The target is a His/Gly/Thr/Pro-type tRNA ligase C-terminal domain-containing protein from Gammaproteobacteria.

Target sequence: GSMERFIGILIENFAGHFPFWFAPKQVVICPITSEADDYGLEVLAACRKAGLRADADLRNEKISYKVREHSLGKVPVILAVGKKE

Starting nanobody, numbered sequentially along the chain: QVQLVESGGGLVQAGDSLRVSCAGSGFKFGLYAMGWFRQAPGKEREFVASIDEDGGTEYADSVRGRFTISRDNAESMMYLQMNSLKPEDTAVYYCAASQIQRGNLRPEENYKYWGQGTQVTVSS

Backbone model:
Amino acid sequence: GSMERFIGILIENFAGHFPFWFAPKQVVICPITSEADDYGLEVLAACRKAGLRADADLRNEKISYKVREHSLGKVPVILAVGKKE
Amino acid sequence: QVQLVESGGGLVQAGDSLRVSCAGSGFKFGLYAMGWFRQAPGKEREFVASIDEDGGTEYADSVRGRFTISRDNAESMMYLQMNSLKPEDTAVYYCAASQIQRGNLRPEENYKYWGQGTQVTVSS
């Protein structure tokens, strides 16, 4: 499906990017609202199936705060996701 | 809306077994790590057991070997089988859904959704 295609494109875009491939946490999924929590976890599962070291941040914090915190933690890919419609 | 509803609590004798259940609704149950916590009168709520989305489990030392956590994702249910119950196990038992999927599932601050609790009373 479209999620698998997106993940494949992500992997291709980071081919040869050594800091990405050596990062202990490569991707963090940040749902924008709690309504996106289920979709965020679906994306997480797909990332892990593709062999990526990934996590999700479902905390009740503003999306800008979550993105900033993970950027400061040197996570190379941070995905802000809305609910799937 | 997300709901977690515990059931199966009651009054039992020391040494008995009891199974408590947690029904989840309003979310895709199988995507979440889940946990059981308990709170005895006058004490802080404490971790009892957790089960991740892949079925991996962890237990507090005080219950290891006596309690078994399990889940049925098709029915959106989580269970806690409590064997060899002691008076010290008397508490309100809460189910909870985690806001993290990797890392430490013991701290209650890593859980986002909570049930109302079910009372378990173990008499000597």

All structures and outcomes here come from computational prediction, not from measurement.

## Round 1

How does predicted affinity change with G56S+E58N+Q99A+Q101L? It holds about steady, and the starting design remains the current lead. In CDR3, A99 keeps the packing on target L58 and R59 and adds a backbone hydrogen bond to L58. L101, like the glutamine, rests on target L41 and L44. Neither CDR2 position, 56 or 58, makes lasting contact.

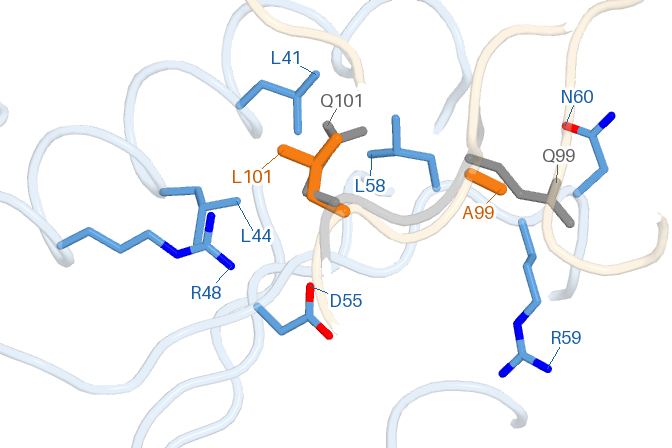
Q101L and Q99A near target L41, L44, L58 and R59, with old side chains gray, new ones orange and target residues blue. These views use one predicted model apiece and draw its polar contacts as dashes; the text counts only contacts that most of the models share.

## Round 2

Does R102L do anything to predicted binding? Yes, it weakens it, and is dropped. In the current lead, CDR3's R102 packs against target R48 despite their shared positive charge. Leucine would remove that repulsion, yet the variant cannot be placed reliably on the target. The contacts do not explain why.

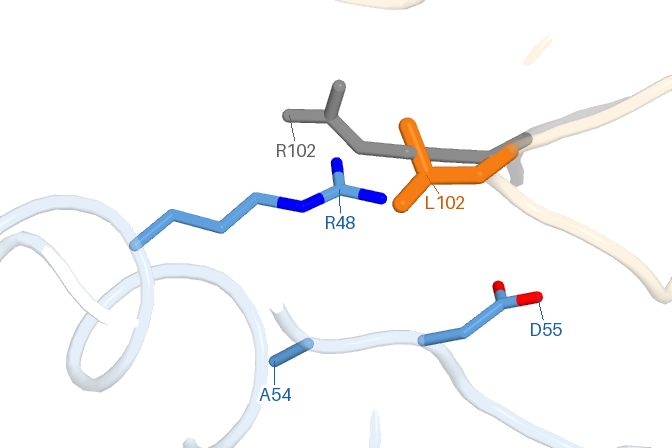
R102L beside target R48, A54 and D55.

## Round 3

Which way does predicted affinity move with F27M+K28T+Y32H+R102N? Downward, so the current lead stands. In CDR1, F27 only grazes target D38, but K28 forms a salt bridge with target E42, and Y32 hydrogen-bonds to D38 and packs on target L41. No dependable complex emerges. Disturbing these contacts could be responsible, as could losing R102 again.

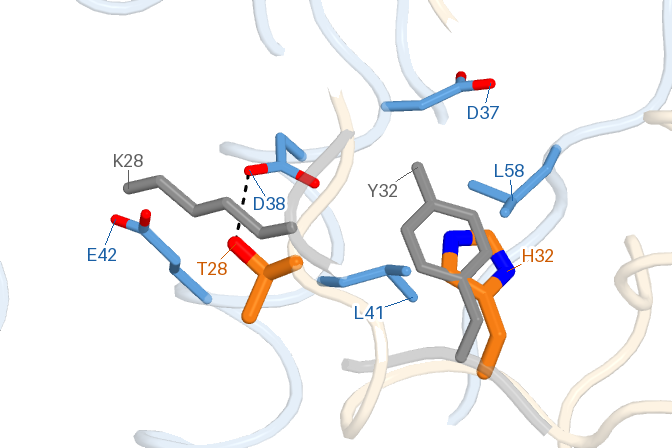
Y32H and K28T near target D38, L41 and E42.

## Round 4

Does L31M+E53D+Q99A undermine the current lead's predicted binding? No, it builds on it, and all three replacements carry forward. The flexible M31 packs on target L41 and L44, where leucine touched D38 and L41. In CDR2, D53 keeps the salt bridge to target R48, and A99 again bonds to target L58's backbone.

Elsewhere, binder Q101 leaves L41 and gains packing and a hydrogen bond at target A56, while K28 gains packing on L41. K28 and Y32 lose their hydrogen bonds to D38. No single replacement can take the credit.

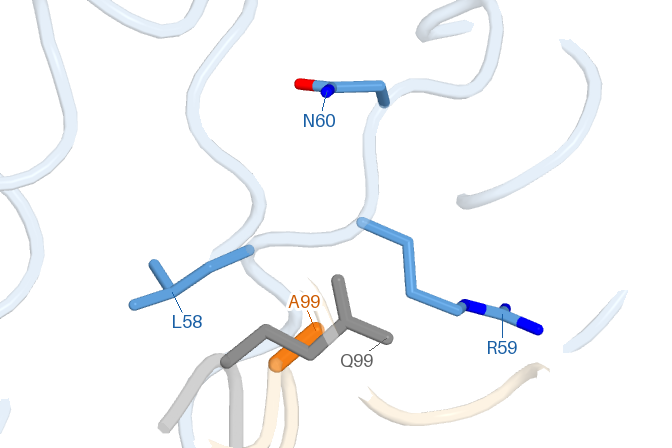
Q99A beside target L58, R59 and N60.

## Round 5

What happens to predicted affinity with D53S+A99E+I100V? It falls sharply, and the set is discarded. The binding arrangement becomes uncertain. Serine cannot reproduce D53's salt bridge to target R48, and glutamate puts bulk and charge where A99 meets target L58. Either might hurt. Binder I100 only skims target D55, A56 and D57.

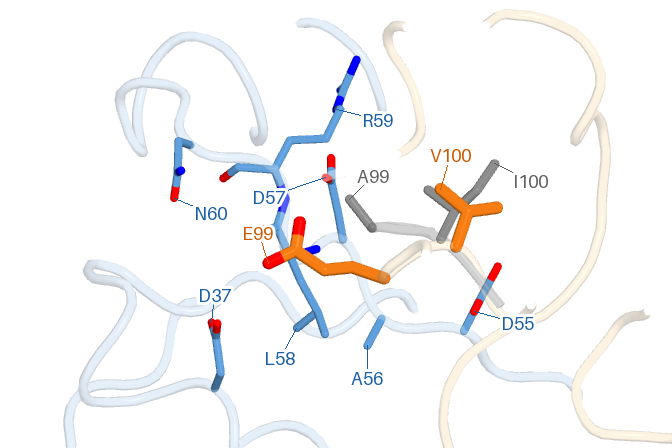
A99E and I100V, overlaid on the current lead's pose, near target D55 through N60.

## Round 6

Does K28H+D52S+R106D make any difference to predicted binding? Not really, and the current lead is unchanged. H28 keeps the lysine's packing on target L41 but loses that on D38. Binder positions 52 and 106 have no stable target contact before or after, which may be why their charge changes are tolerated.

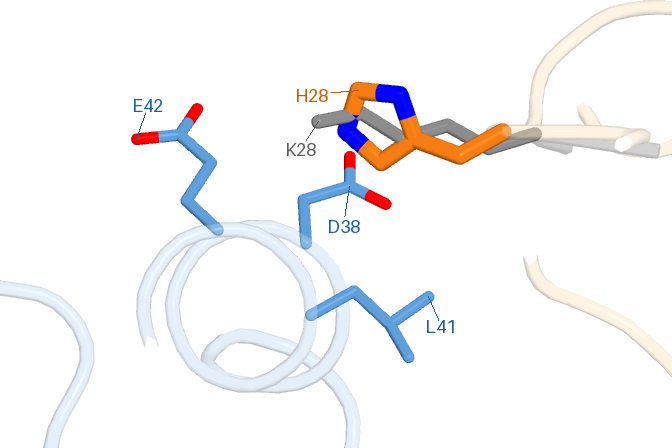
K28H near target D38, L41 and E42.

## Round 7

In which direction does D53E take predicted affinity? Steeply downward, so D53 stays. Glutamate keeps the charge that pairs with target R48 and is just one carbon longer, yet no reliable pose is found. The starting design made that salt bridge with E53, so glutamate can fit here. The preference for aspartate probably depends on the other replacements from round 4.

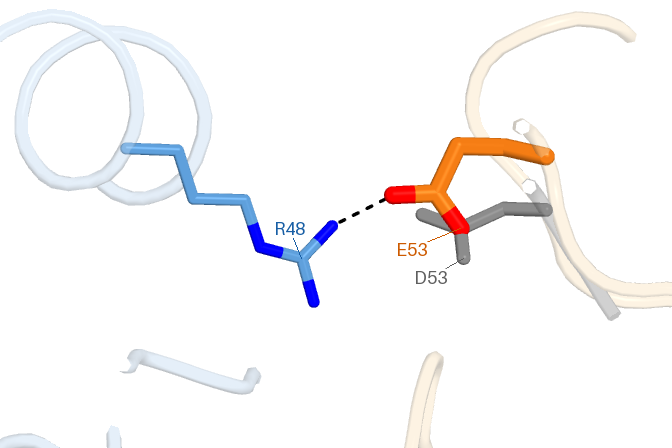
D53E beside target R48.

## Round 8

Does D53R+A99V+N110P erode the current lead's predicted binding? Yes, severely, and the set is left behind. The complex is too uncertain to show new contacts. Arginine at 53 would face target R48 with a like charge, and branched valine might crowd target L58. Proline would constrain CDR3 where N110 brushes target R59. These effects cannot be separated.

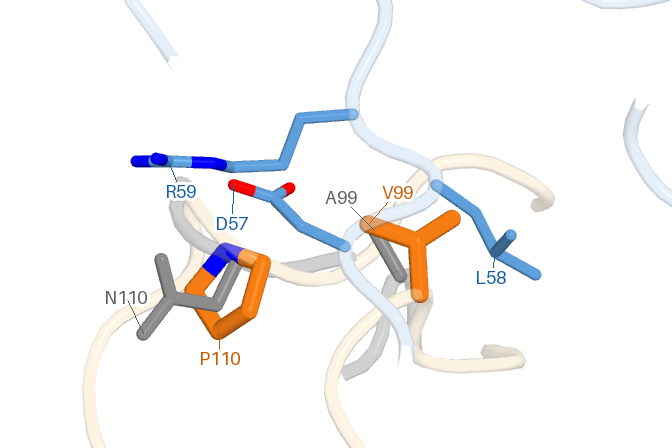
A99V and N110P, overlaid on the current lead's pose, near target D57, L58 and R59.

## Round 9

How does predicted affinity respond to F27N? It rises greatly, and N27 joins the current lead. The phenylalanine has no lasting target contact, whereas asparagine packs against target D38 and hydrogen-bonds to it. A small polar amide likely suits this acidic helix residue better than an aromatic ring does. Binder Q1 also gains contacts with target S34 and D38, and M31 reaches target A45.

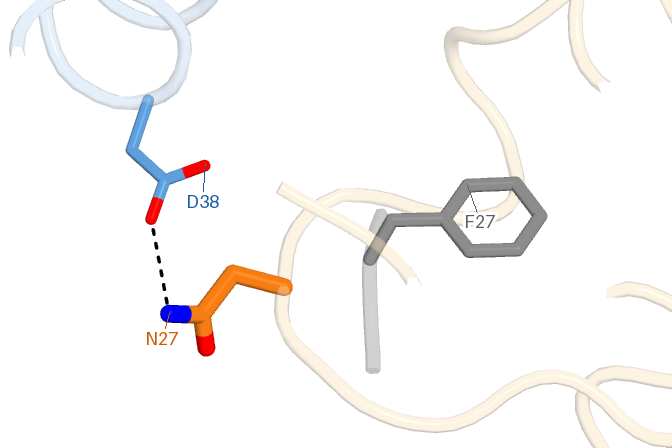
F27N beside target D38.

## Round 10

Does A99Y+R102Q+K112Y affect predicted binding at all? Yes, it weakens it greatly, and is not kept. In the current lead, CDR3's K112 forms a salt bridge with target D37 and hydrogen-bonds to target S34 and the L58 backbone. Tyrosine lacks its charge, another tyrosine may be too bulky at 99, and R102 is gone too. With no trustworthy pose, the cause stays open.

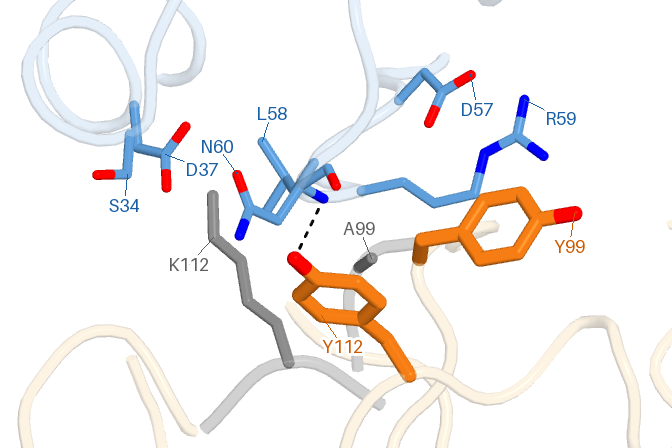
A99Y and K112Y near target S34, D37, L58 and R59.

## Round 11

Where does predicted affinity go with N27F+M31L+S98D+E108A? Far downward, leaving the current lead in place. The variant has no clear binding position. The CDR1 reversions remove N27, which bonds to target D38, and M31, which spans target L41, L44 and A45. In CDR3, S98 only grazes target L58 and E108 has no steady contact, though replacing them could still matter.

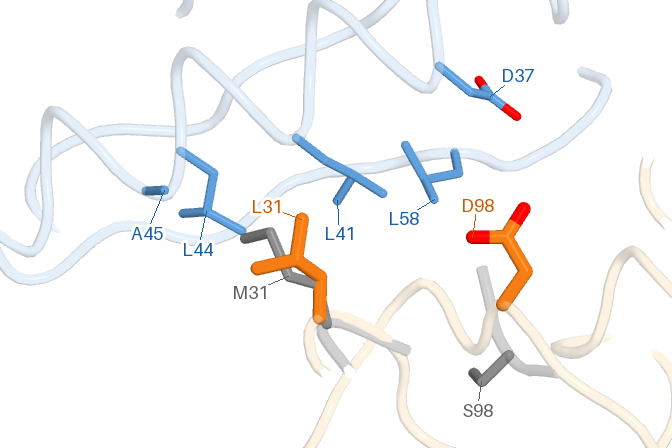
M31L and S98D, overlaid on the current lead's pose, near target D37, L41, L44, A45 and L58.

## Round 12

Does K112S undercut the current lead's predicted binding? Yes, heavily, so K112 stays. Serine retains the hydrogen bond to target L58's backbone, but loses the packing on L58, the hydrogen bond to target S34 and the salt bridge to target D37. This lone replacement suggests that lysine's reach and positive charge both matter.

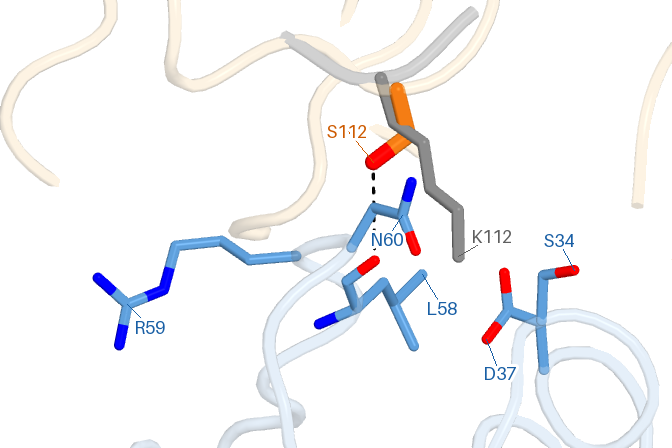
K112S near target S34, D37 and L58.

## Round 13

What change in predicted affinity follows N27F+M31L+A33Y+G56N? It falls a long way, and the set is dropped. F27 merely brushes target D38, and L31 keeps target L41 but loses L44 and A45. Binder Q1 lets go of target S34 and D38, and K28 leaves L41. In return, Y33 only skims target R48, and N56 makes no stable contact. The weakened CDR1 contacts are the likely cause.

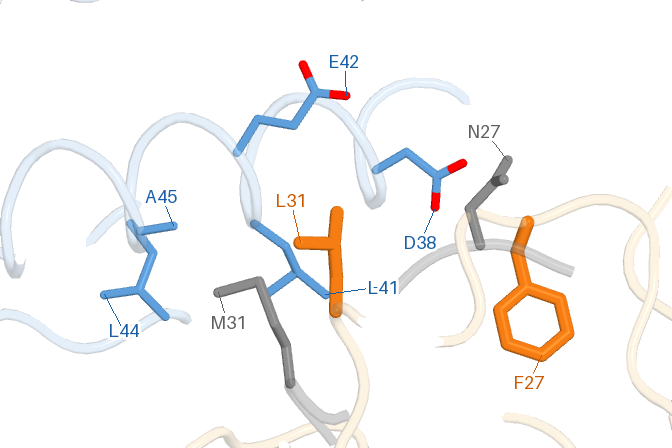
M31L and N27F near target D38, L41, L44 and A45.

## Round 14

Does Q101R do anything to predicted binding? Yes, it weakens it drastically, so Q101 remains. Glutamine packs on target L44 and A56 and hydrogen-bonds to A56's backbone. Arginine keeps L44, loses A56 and brings positive charge close to target R48. Repulsion is a plausible cause, since uncharged leucine was tolerated here in round 1, albeit in a different background.

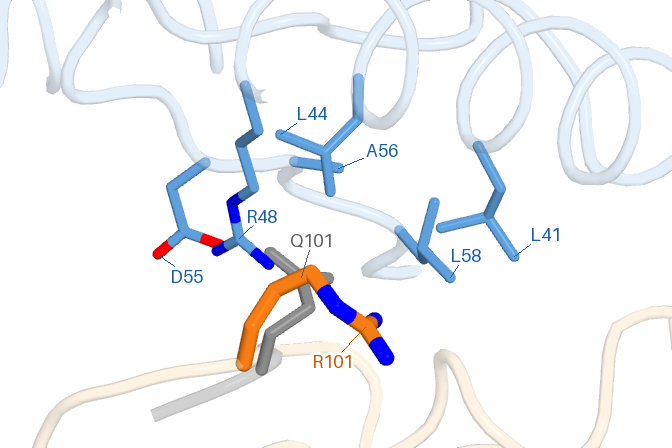
Q101R near target L44, R48 and A56.

## Round 15

Which way does D53Y+S98E+A99K+Y113N shift predicted affinity? Sharply downward, and none of it is kept. The variant finds no convincing placement. Tyrosine cannot make D53's salt bridge to target R48, and the shorter N113 may miss Y113's hydrogen bond to target D37. Positions 98 and 99 also bring long, charged side chains toward target L58. Any of these could contribute.

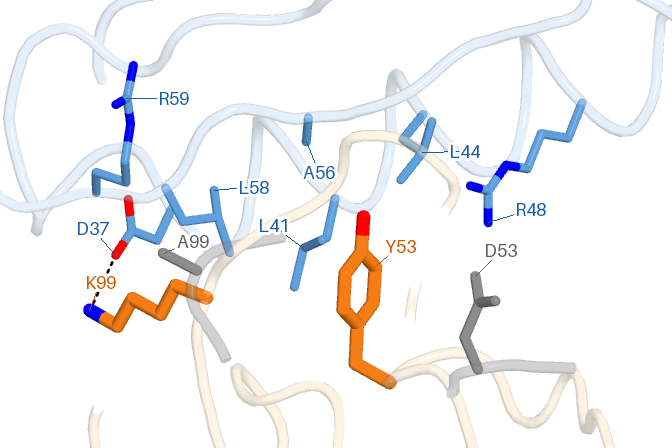
A99K and D53Y near target R48, L58 and R59.

## Round 16

Does K28H+G56N+E58D+I100F undermine the current lead's predicted binding? No, it builds on it, and all four replacements are kept. H28 retains packing on target L41, adds packing on target D38 and hydrogen-bonds to D38's backbone. Where I100 only grazed target A56, the broad ring of F100 lies against target D57 and R59. Binder positions 56 and 58 still make no lasting contact. The new contacts may explain the gain, but none is tested alone, and K28H was part of a neutral set in round 6.

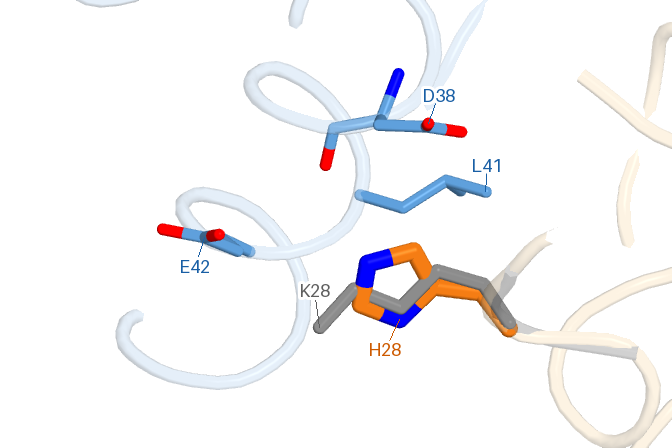
K28H near target D38, L41 and E42.

## What the predictions favor

The best design carries F27N+K28H+L31M+E53D+G56N+E58D+Q99A+I100F. It is predicted to bind far better than the start, with a confidently modelled interface.

Final sequence: QVQLVESGGGLVQAGDSLRVSCAGSGNHFGMYAMGWFRQAPGKEREFVASIDDDGNTDYADSVRGRFTISRDNAESMMYLQMNSLKPEDTAVYYCAASAFQRGNLRPEENYKYWGQGTQVTVSS

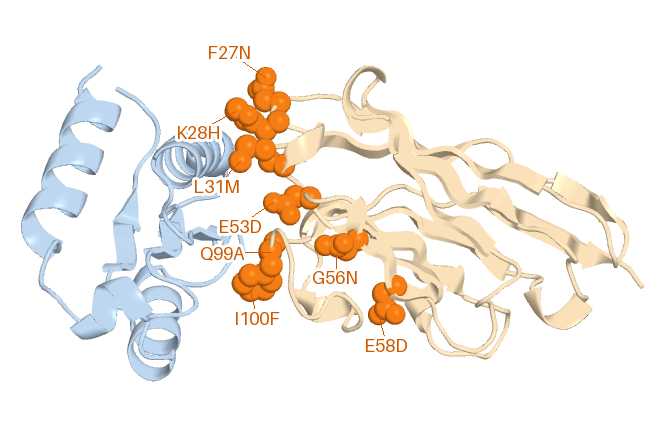
The whole final complex, with the target pale blue, the binder pale orange and side chains that differ from the start as orange spheres.

The clearest preferences come from single replacements. The predictions favor a small polar asparagine at binder position 27 for target D38, and a long, positive lysine at 112 for target S34, D37 and L58. They favor aspartate at 53 opposite target R48 and uncharged glutamine at 101 against target L44 and A56. Arginine at 102 also beats leucine, for unclear reasons.

Less certainly, they favor flexible, hydrophobic methionine at binder position 31 along target L41, L44 and A45. Histidine at 28 and tyrosine at 113 suit the target's acidic helix, while small alanine at 99 and aromatic phenylalanine at 100 suit its D57 to R59 loop.

The predictions argue against phenylalanine at 27, serine at 112, arginine at 101 and, in the later designs, even glutamate at 53. Replacements of A99 with anything larger are also best avoided, although they appear only alongside other changes.